The target was inorganic pyrophosphatase: MNLLKDISCGKNPPEEINVVVEIPKGSNNKYEIDEGIGAIFLDRTLYGPQTFPFEYGFMPQTKSEDGDPLDIVLLASRPTFPGCVVKSRPVGMIYMEDEAGIDNKIIAVPIEKIDPRFKEIQNVEDLPEHQKKEFQNFFETYKLLEPNKFVKITGWDTADKAKEIIKRSVEKYKNK

The starting antibody Fv, with heavy (H:) and light (L:) chains each numbered sequentially, was: VH: EVKLLESGPGLVQPSQTLSLTCTVSGFPVKGYWESWVRQPPGKGLEWIAAILSNGNTLYNSALKSRLSINRDTSKSQVFLKMNSLQTEDTAIYFCTRLGRRFSRYYWGPGTMVTVSS VL: DIQMTQSPPSLSASLGDKVTITCQASQDIRRRLAWYQQKPGKAPRQLIRYVSRLYLGTPSRFSGSGSGRDFSFSISNVASEDIASYYCLQYYDGYTFGAGTKLEIK

Predicted complex (target, then binder):
């Protein structure tokens, strides 16, 4: 099983997408998909005490502007596990940059059948303000103990923008 | 396709200032990491300087007092300036961009700089 | 700056041999080490990052190991296309290349 190639991008992108979880909520381990093998490896244990406040992973069979799959922040009631595939829908965007450049994220929630607790979250403005602050704090601090590493959140955007980006990234993957 | 192309003077005299330009096409310069690496003839690679996505700069400490790196995002160019050239600064100078995850690293073909009186 | 001591400076190998190149850092760099290949007249090409993780297109006969201060790079079943110079690069704090190892086929 190659998690990058053998899992479709979803039933009905951009409305329903598959998210492959790399890093489950609560983890201090940073897991990462290996491009060649298509399996998830431990990249590192974080240098600080932070834990991921969300599920983190990618949308398979997508290609962003830098050639990588789309990065997904997936909200979850309970942690999953590395390699878990969750049927999801996009609700927004996080704009950010790090030391290597622009590194934006799609925000997604599980579809209602998977977890009905998220049905009232349809757009970025439906996220609690403190939750957005928590996500921003996590991203901006989790690699501060690494030399010359940083993250800066530059903004947030709507579900419609997320869907637009997903459509382009699915098309770009097919046209490779 | 991302491409990096170095340009520079070729031959310079000792004590002069080297000015090199890296022209980037196929990808924006703003918000991305770019580096300079040099290689004296028959010798190994030496990292010189970088400009980070936010505009902050890093320098090889042994060369720092003679270096500056800047960029012009409107022209998609990165510049390296090295003062007080010596014959030991003779090298091929490469512009490079390091990728993230499985993103590609991009290297220019290099430009030869000879420091000779 | 972090110093990288790479050895040997040159290697001569027969086709099919296994060769090993080492790098030692002047301080703990965790696993922030890459290996580069440079063929004559060409720009360098990255083969390995994070000590042991191959980039796509790197043959599986290349491998890396180590952590902290001591690192190794190996080529099993050396082929004629492996004639090149090889460099380690630390990217933990700033960037430092090793001095390089020239591989020749005898």
């Amino acid at each position: 099983m190659n998690l990058l190639k053998d899992i479709s991008c979803g039933k009905n992108p951009p409305e329903e997408i598959n998210v492959v979880v790399e890093i489950p909520k609560g983890s201090n381990n940073k897991y990462e998909i290996d491009e060649g093998i298509g399996a998830i490896f431990l990249d590192r244990t974080l240098y600080g005490p932070q834990t991921f406040p969300f599920e983190y992973g990618f949308m398979p069979q997508t290609k962003s502007e830098d050639g990588d799959p789309l990065d997904i922040v997936l909200l979850a009631s309970r942690p999953t596990f590395p390699g878990c595939v969750v049927k999801s829908r996009p609700v927004g965007m996080i704009y950010m940059e790090d030391e290597a450049g622009i590194d934006n994220k799609i925000i997604a929630v599980p579809i209602e059948k998977i977890d009905p607790r998220f049905k009232e979250i349809q757009n970025v403005e439906d996220l609690p303000e403190h939750q957005k602050k928590e996500f921003q704090n996590f991203f901006e601090t989790y690699k501060l103990l690494e030399p010359n590493k940083f993250v800066k959140i530059t903004g947030w955007d709507t579900a419609d923008k997320a869907k637009e980006i997903i459509k382009r990234s699915v098309e770009k993957y097919k046209n490779k | 396709e991302v491409k990096l192309l170095e340009s520079g003077p070729g031959l310079v005299q000792p004590s002069q200032t080297l000015s090199l330009t890296c022209t980037v096409s196929g990808f924006p310069v703003k918000g991305y990491w770019e580096s300079w690496v040099r290689q004296p003839p028959g010798k190994g690679l030496e990292w010189i300087a970088a400009i980070l996505s936010n505009g902050n700069t890093l320098y090889n400490s042994a060369l720092k007092s003679r270096l500056s790196i800047n960029r012009d995002t409107s022209k998609s160019q990165v510049f390296l300036k090295m003062n007080s050239l010596q014959t030991e600064d003779t090298a091929i100078y490469f512009c490079t961009r390091l990728g993230r995850r499985f993103s590609r690293y991009y290297w220019g073909p290099g430009t030869m700089v000879t420091v000779s009186s | 700056d972090i110093q990288m001591t790479q050895s040997p400076p040159s290697l001569s190998a027969s086709l099919g041999d296994k060769v090993t190149i080492t790098c030692q850092a002047s301080q703990d760099i965790r696993r922030r080490l890459a290996w580069y290949q440079q063929k004559p007249g060409k720009a360098p090409r990255q083969l390995i990052r994070y000590v042991s993780r191959l980039y796509l297109g790197t043959p599986s006969r290349f491998s890396g190991s180590g952590s902290g201060r001591d690192f190794s790079f190996s080529i099993s079943n050396v082929a004629s296309e492996d004639i090149a110079s090889y460099y380690c690069l630390q990217y933990y704090d700033g960037y430092t290349f090793g001095a390089g190892t020239k591989l020749e086929i005898k």

All structures and binding outcomes here were computed, not measured.

The first step, H:F102Y, gave looser predicted binding than the starting sequence. In CDR-H3, the phenylalanine had rested against target L4, I33, E35 and P69. The variant could not be placed reliably, so the cost of the added hydroxyl went unexplained.

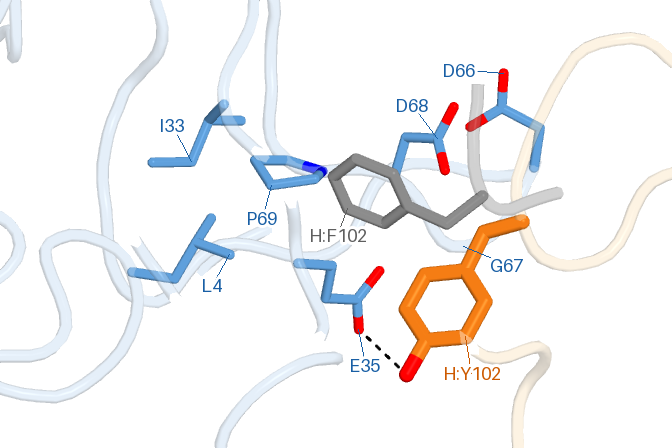
H:F102Y near target I33, E35 and P69, with the old side chain gray, the new one orange and target residues blue. These views use one predicted model apiece and draw its polar contacts as dashes; the discussion ignores those that don't recur across predictions.

The predicted consequence of H:R101F, L:R32L and L:L56I together was greatly weakened binding. H:R101 had formed salt bridges with target E22, E32 and D71, L:R32 had sat near the like-charged R44, and L:L56 had touched E35. No trustworthy pose emerged, but removing a positive charge from that acidic cluster was a plausible cause.

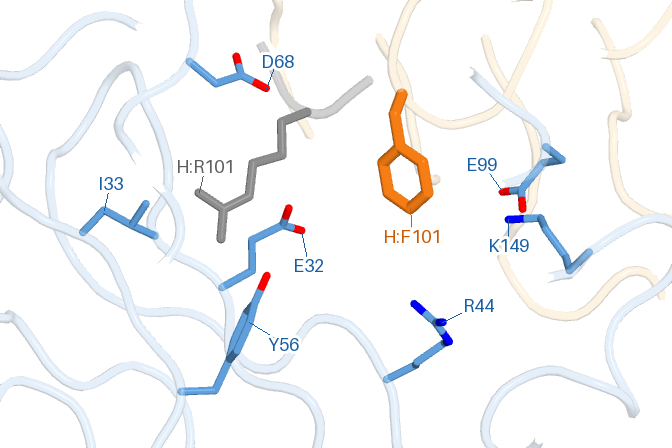
H:R101F near target E32, I33 and D68, with the variant laid onto the parent's pose.

The bottom line on H:Y32E was poorer predicted binding. This CDR-H1 tyrosine had leaned on target I102. The new pose was uncertain, though an extra carboxylate may have been unwelcome on such an acidic surface.

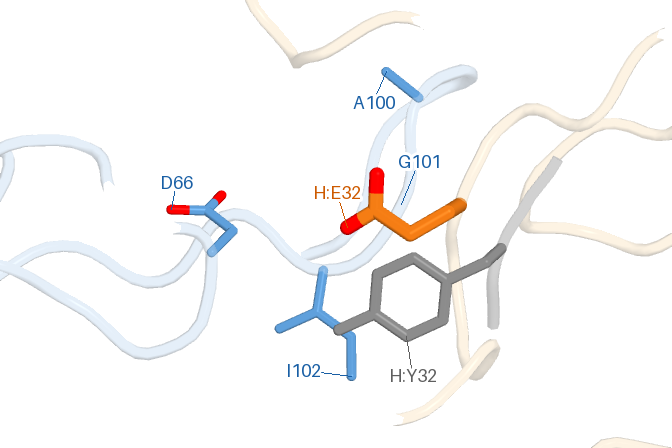
H:Y32E beside target D66, A100, G101 and I102.

Combining H:G31N, H:S53A and L:R53I produced looser modelled binding than the parent sequence. H:G31 had shared a backbone hydrogen bond with target I102, H:S53 had bonded to the backbone of D98, and L:R53 had paired with E32 and D34. With three swaps and no dependable structure, none could be singled out.

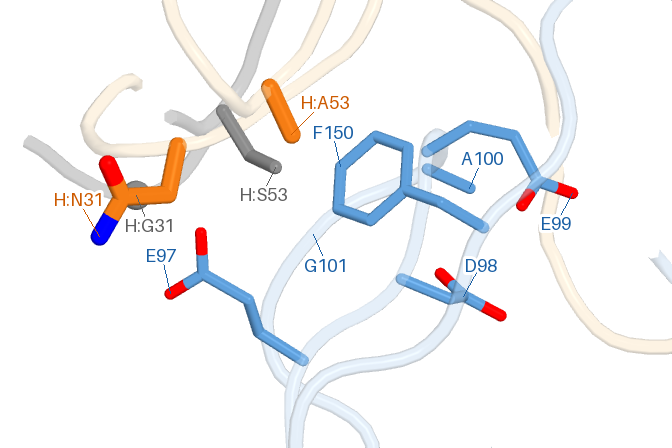
H:S53A and H:G31N around target D98, E99, A100 and G101.

The consequence of H:G99K was greatly strengthened predicted binding. The CDR-H3 glycine had made no lasting contact, whereas lysine formed a salt bridge with target D68, probably helping by meeting another acid with a positive charge. Nearby contacts shifted too: H:F27 reached D66, H:S53 settled against E99, and H:F102 left P69. This variant became the parent sequence.

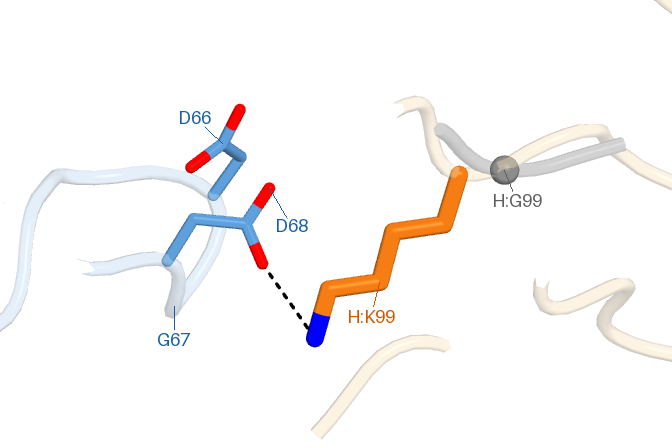
H:G99K beside target D66, G67 and D68.

For L:R32E, the bottom line was essentially unaffected predicted binding. The CDR-L1 arginine had been close to the positive target residues R44 and K149. Glutamate hydrogen-bonded to Y47 but sat near E146, apparently trading one repulsion for another. The swap was not kept.

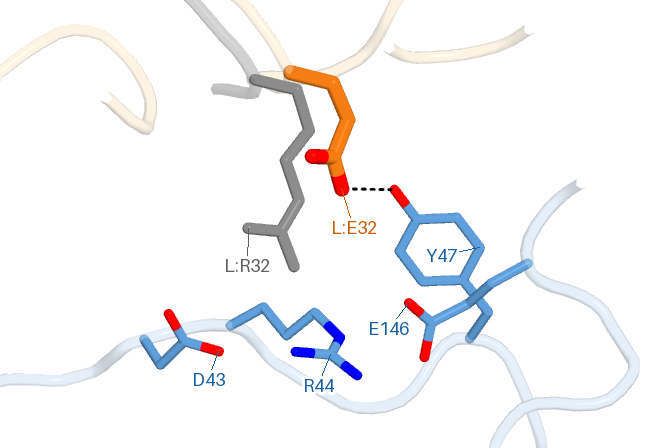
L:R32E among target R44, Y47 and E146.

The next step, H:S53A with H:F102Y and L:R32E, produced predicted binding about equivalent to the parent's. Alanine lost the serine's side-chain hydrogen bonds to the backbone of target D98 and E99, but stayed against E99. Tyrosine lay along E32 through E35 and bonded to the backbone of I33 and E35, while the glutamate behaved as before. Gains and losses may have cancelled, and the parent stayed.

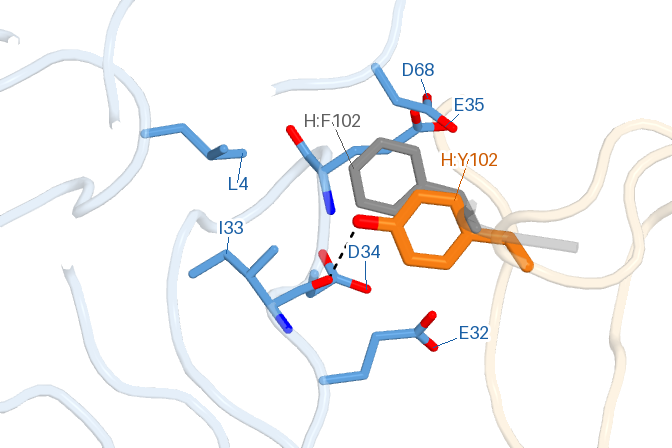
H:F102Y along target E32, I33, D34 and E35.

The modelled consequence of H:G31L, H:R101Y and H:F102S was severely weakened binding. H:G31 had only grazed target A100 and G101, but H:R101 had paired with E22 and D71, and H:F102 had covered I33 and E35. No reliable pose remained, though losing a charge and an aromatic ring side by side could account for the drop.

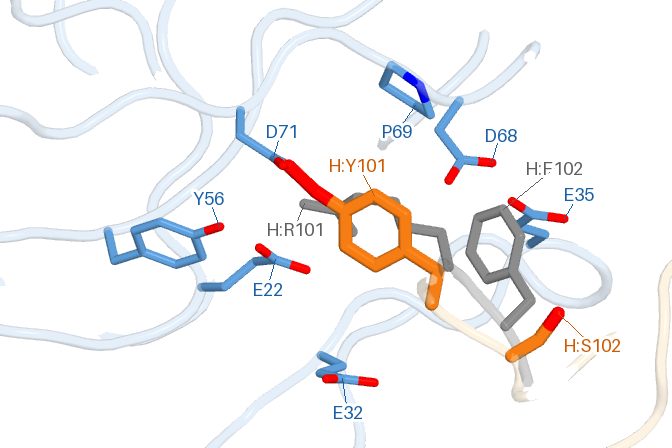
H:R101Y and H:F102S near target E22, E32, E35 and D71.

The bottom line on H:Y32R was no real change in predicted binding, and it was not carried forward. In this parent the tyrosine only skimmed target A100 and G101. Arginine also brushed D66 and I102 without forming a salt bridge, which suggested a peripheral position.

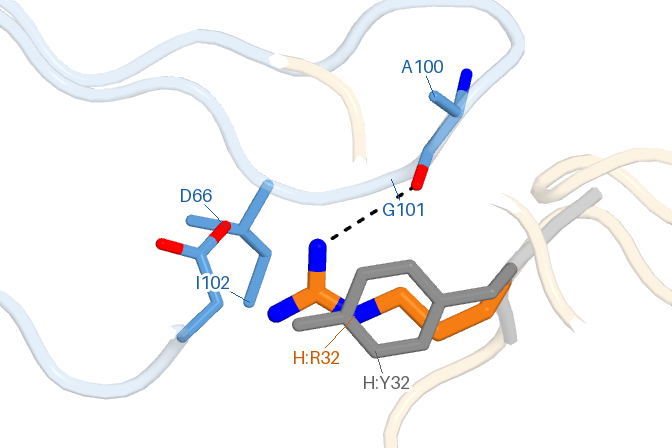
H:Y32R near target D66, A100, G101 and I102.

On its own, H:R101Y produced far looser predicted binding than the parent. Tyrosine found contacts with target I33, D68 and P69, but the salt bridges to E22 and D71 were gone. A ring seemed unable to replace the charge, consistent with both earlier steps that put an aromatic here.

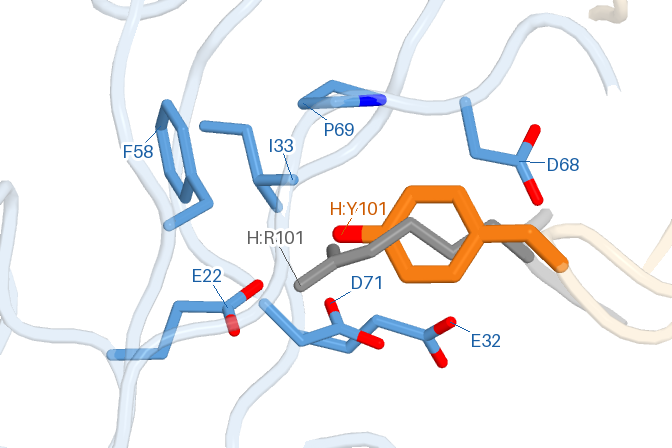
H:R101Y among target E22, I33, D68, P69 and D71.

The predicted consequence of H:K99H, H:R100S and L:L56F was sharply weakened binding. H:K99 had paired with target D68, and L:L56 had touched E35 and G36. H:R100 had bridged D98 and D103 while hydrogen-bonding to the backbone of G101 and I102. The variant's placement was uncertain, but serine is neutral and histidine mostly so, making lost charge a likely contributor.

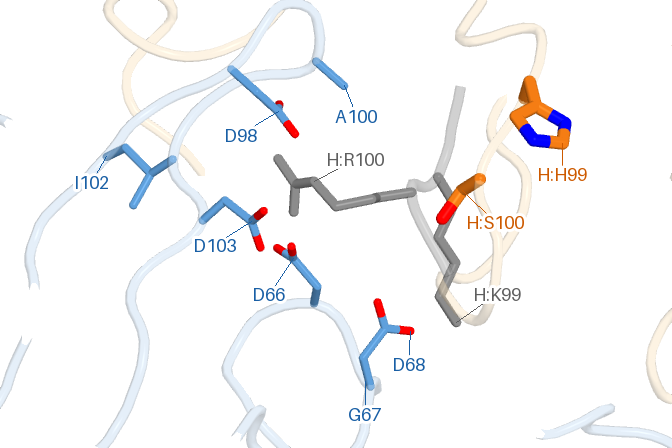
H:R100S and H:K99H near target D68, D98 and D103.

For H:G31Y, H:R104Y and L:R53W together, the bottom line was much poorer predicted binding. H:R104 had paired with target E35, L:R53 had paired with D34 and leaned on F41, and H:G31 had made only glancing contact. Lacking a credible pose, lost charge could not be separated from added bulk.

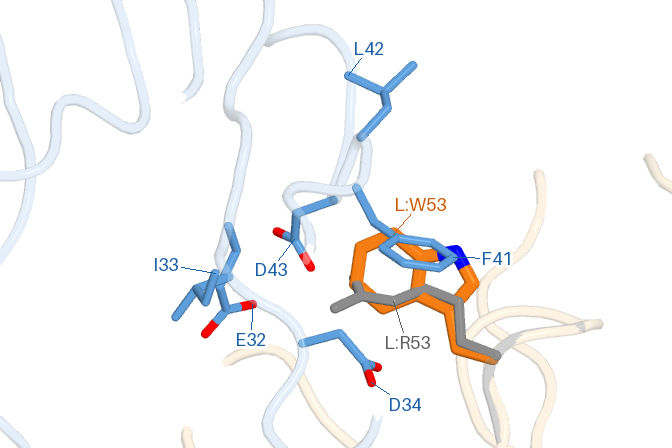
L:R53W near target E32, D34 and F41, with the variant superimposed on the parent's pose.

Swapping in H:F27W, H:R100Y and L:Y92F produced looser modelled binding than the parent. Tryptophan kept contact with target D66 but not E65, and L:F92 only brushed Y47, where tyrosine had sat firmly. H:Y100 still touched A100 and gained a hydrogen bond to K149, but gave up the salt bridges to D98 and D103 and the bonds to the neighbouring backbone. That looked like the main loss, although it was not tested alone.

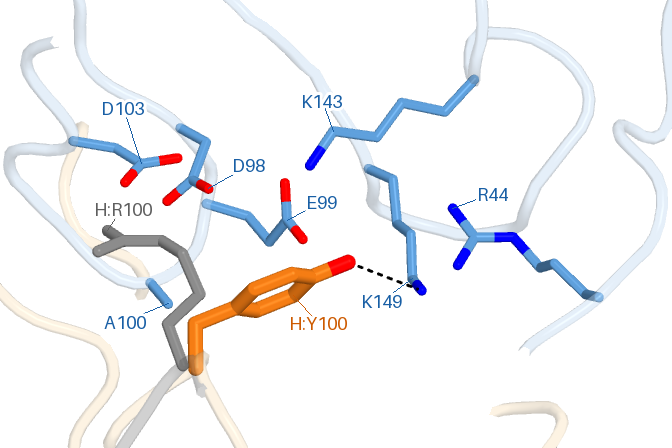
H:R100Y among target D98, A100, D103 and K149.

The consequence of H:F102R was greatly weakened predicted binding. Arginine touched target I33 and bonded to its backbone, but lost the ring's contact with E35, and the salt bridge from H:R104 to E35 also disappeared. Despite the surrounding acids, this position seemed to need a flat ring more than another charge.

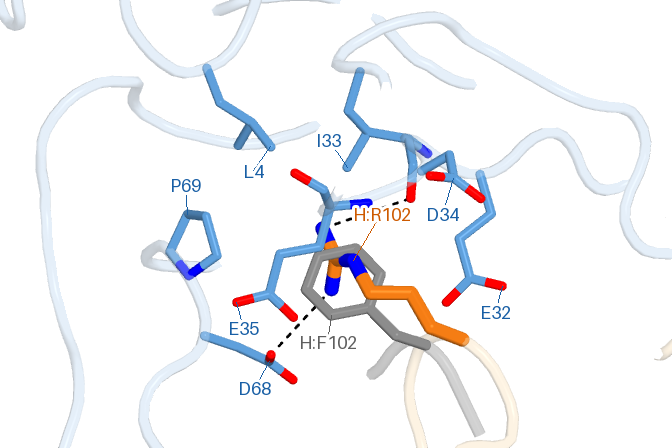
H:F102R beside target I33, D34 and E35.

The bottom line on H:K99A was poorer predicted binding. Like the original glycine, alanine had no persistent contact with the target, and the salt bridge to D68 vanished. This supported the inference that lysine helped through its long, charged side chain, beyond merely replacing a flexible glycine.

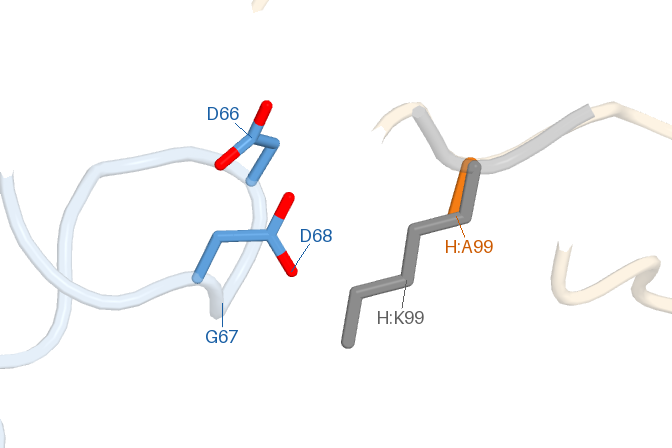
H:K99A near target D66, G67 and D68.

Together, H:G31N, H:F102Y and L:Y92W produced tighter predicted binding than the parent, and all three were kept. Asparagine, like glycine, only grazed target A100 and G101. H:Y102 again lay along E32 through E35, bonding to the backbone of I33 and E35. In CDR-L3, tryptophan extended the old Y47 contact to E146 and P147, and the adjacent L:D93 gained a hydrogen bond to N148. Broader aromatic contact may explain the gain, but no swap could take sole credit, especially as H:F102Y had hurt the starting sequence and had been part of a neutral combination since.

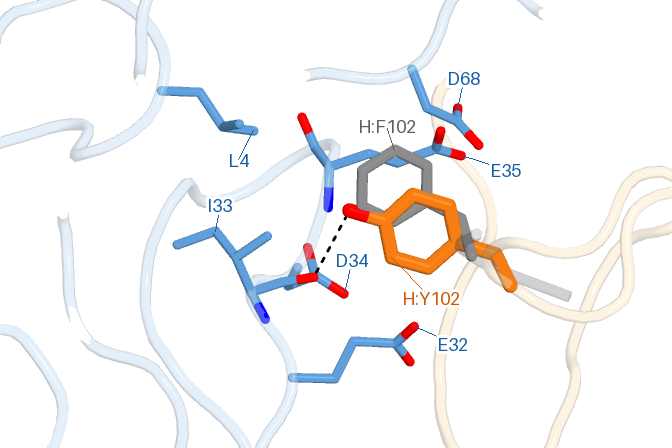
H:F102Y against target E32, I33, D34 and E35.

That variant was the best overall, carrying H:G31N, H:G99K, H:F102Y and L:Y92W. Its predicted binding was far better than the start's, with a moderately confident modelled interface.

The final sequence was: VH: EVKLLESGPGLVQPSQTLSLTCTVSGFPVKNYWESWVRQPPGKGLEWIAAILSNGNTLYNSALKSRLSINRDTSKSQVFLKMNSLQTEDTAIYFCTRLKRRYSRYYWGPGTMVTVSS VL: DIQMTQSPPSLSASLGDKVTITCQASQDIRRRLAWYQQKPGKAPRQLIRYVSRLYLGTPSRFSGSGSGRDFSFSISNVASEDIASYYCLQYWDGYTFGAGTKLEIK

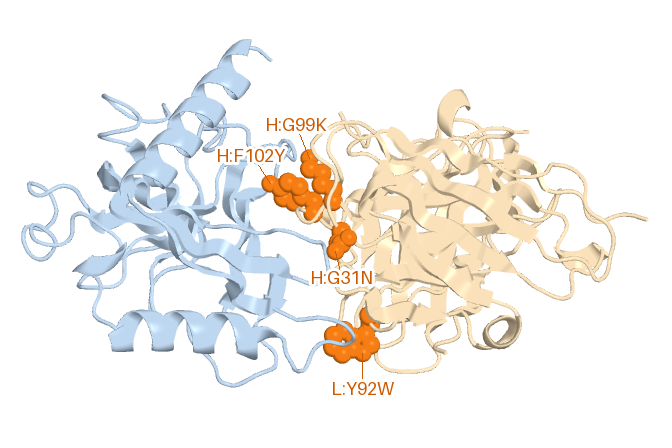
The whole final complex, with the target pale blue, the binder pale orange and the side chains that differ from the start as orange spheres.

Above all, the predictions favored a positively charged CDR-H3 matched to the target's acids: H:K99 against D68, H:R100 against D98 and D103, and H:R101 against E22, E32 and D71. Single swaps supported the need for charge at H:99 and H:101, while the evidence for H:R100, and for H:R104 against E35, came from combinations. At H:102 they favored an aromatic ring over target I33 and E35, with tyrosine's value depending on the surrounding sequence. Tryptophan at L:92 appeared to suit target Y47, E146 and P147, though it was never tried alone.

The changes to avoid were trading those CDR-H3 charges for aromatic or small residues, putting arginine at H:102, and placing glutamate at H:32. Arginine at H:32 and charge reversal at L:32 offered no predicted gain, so charge seemed to pay only where it met a partner without creating a new repulsion or displacing a useful ring.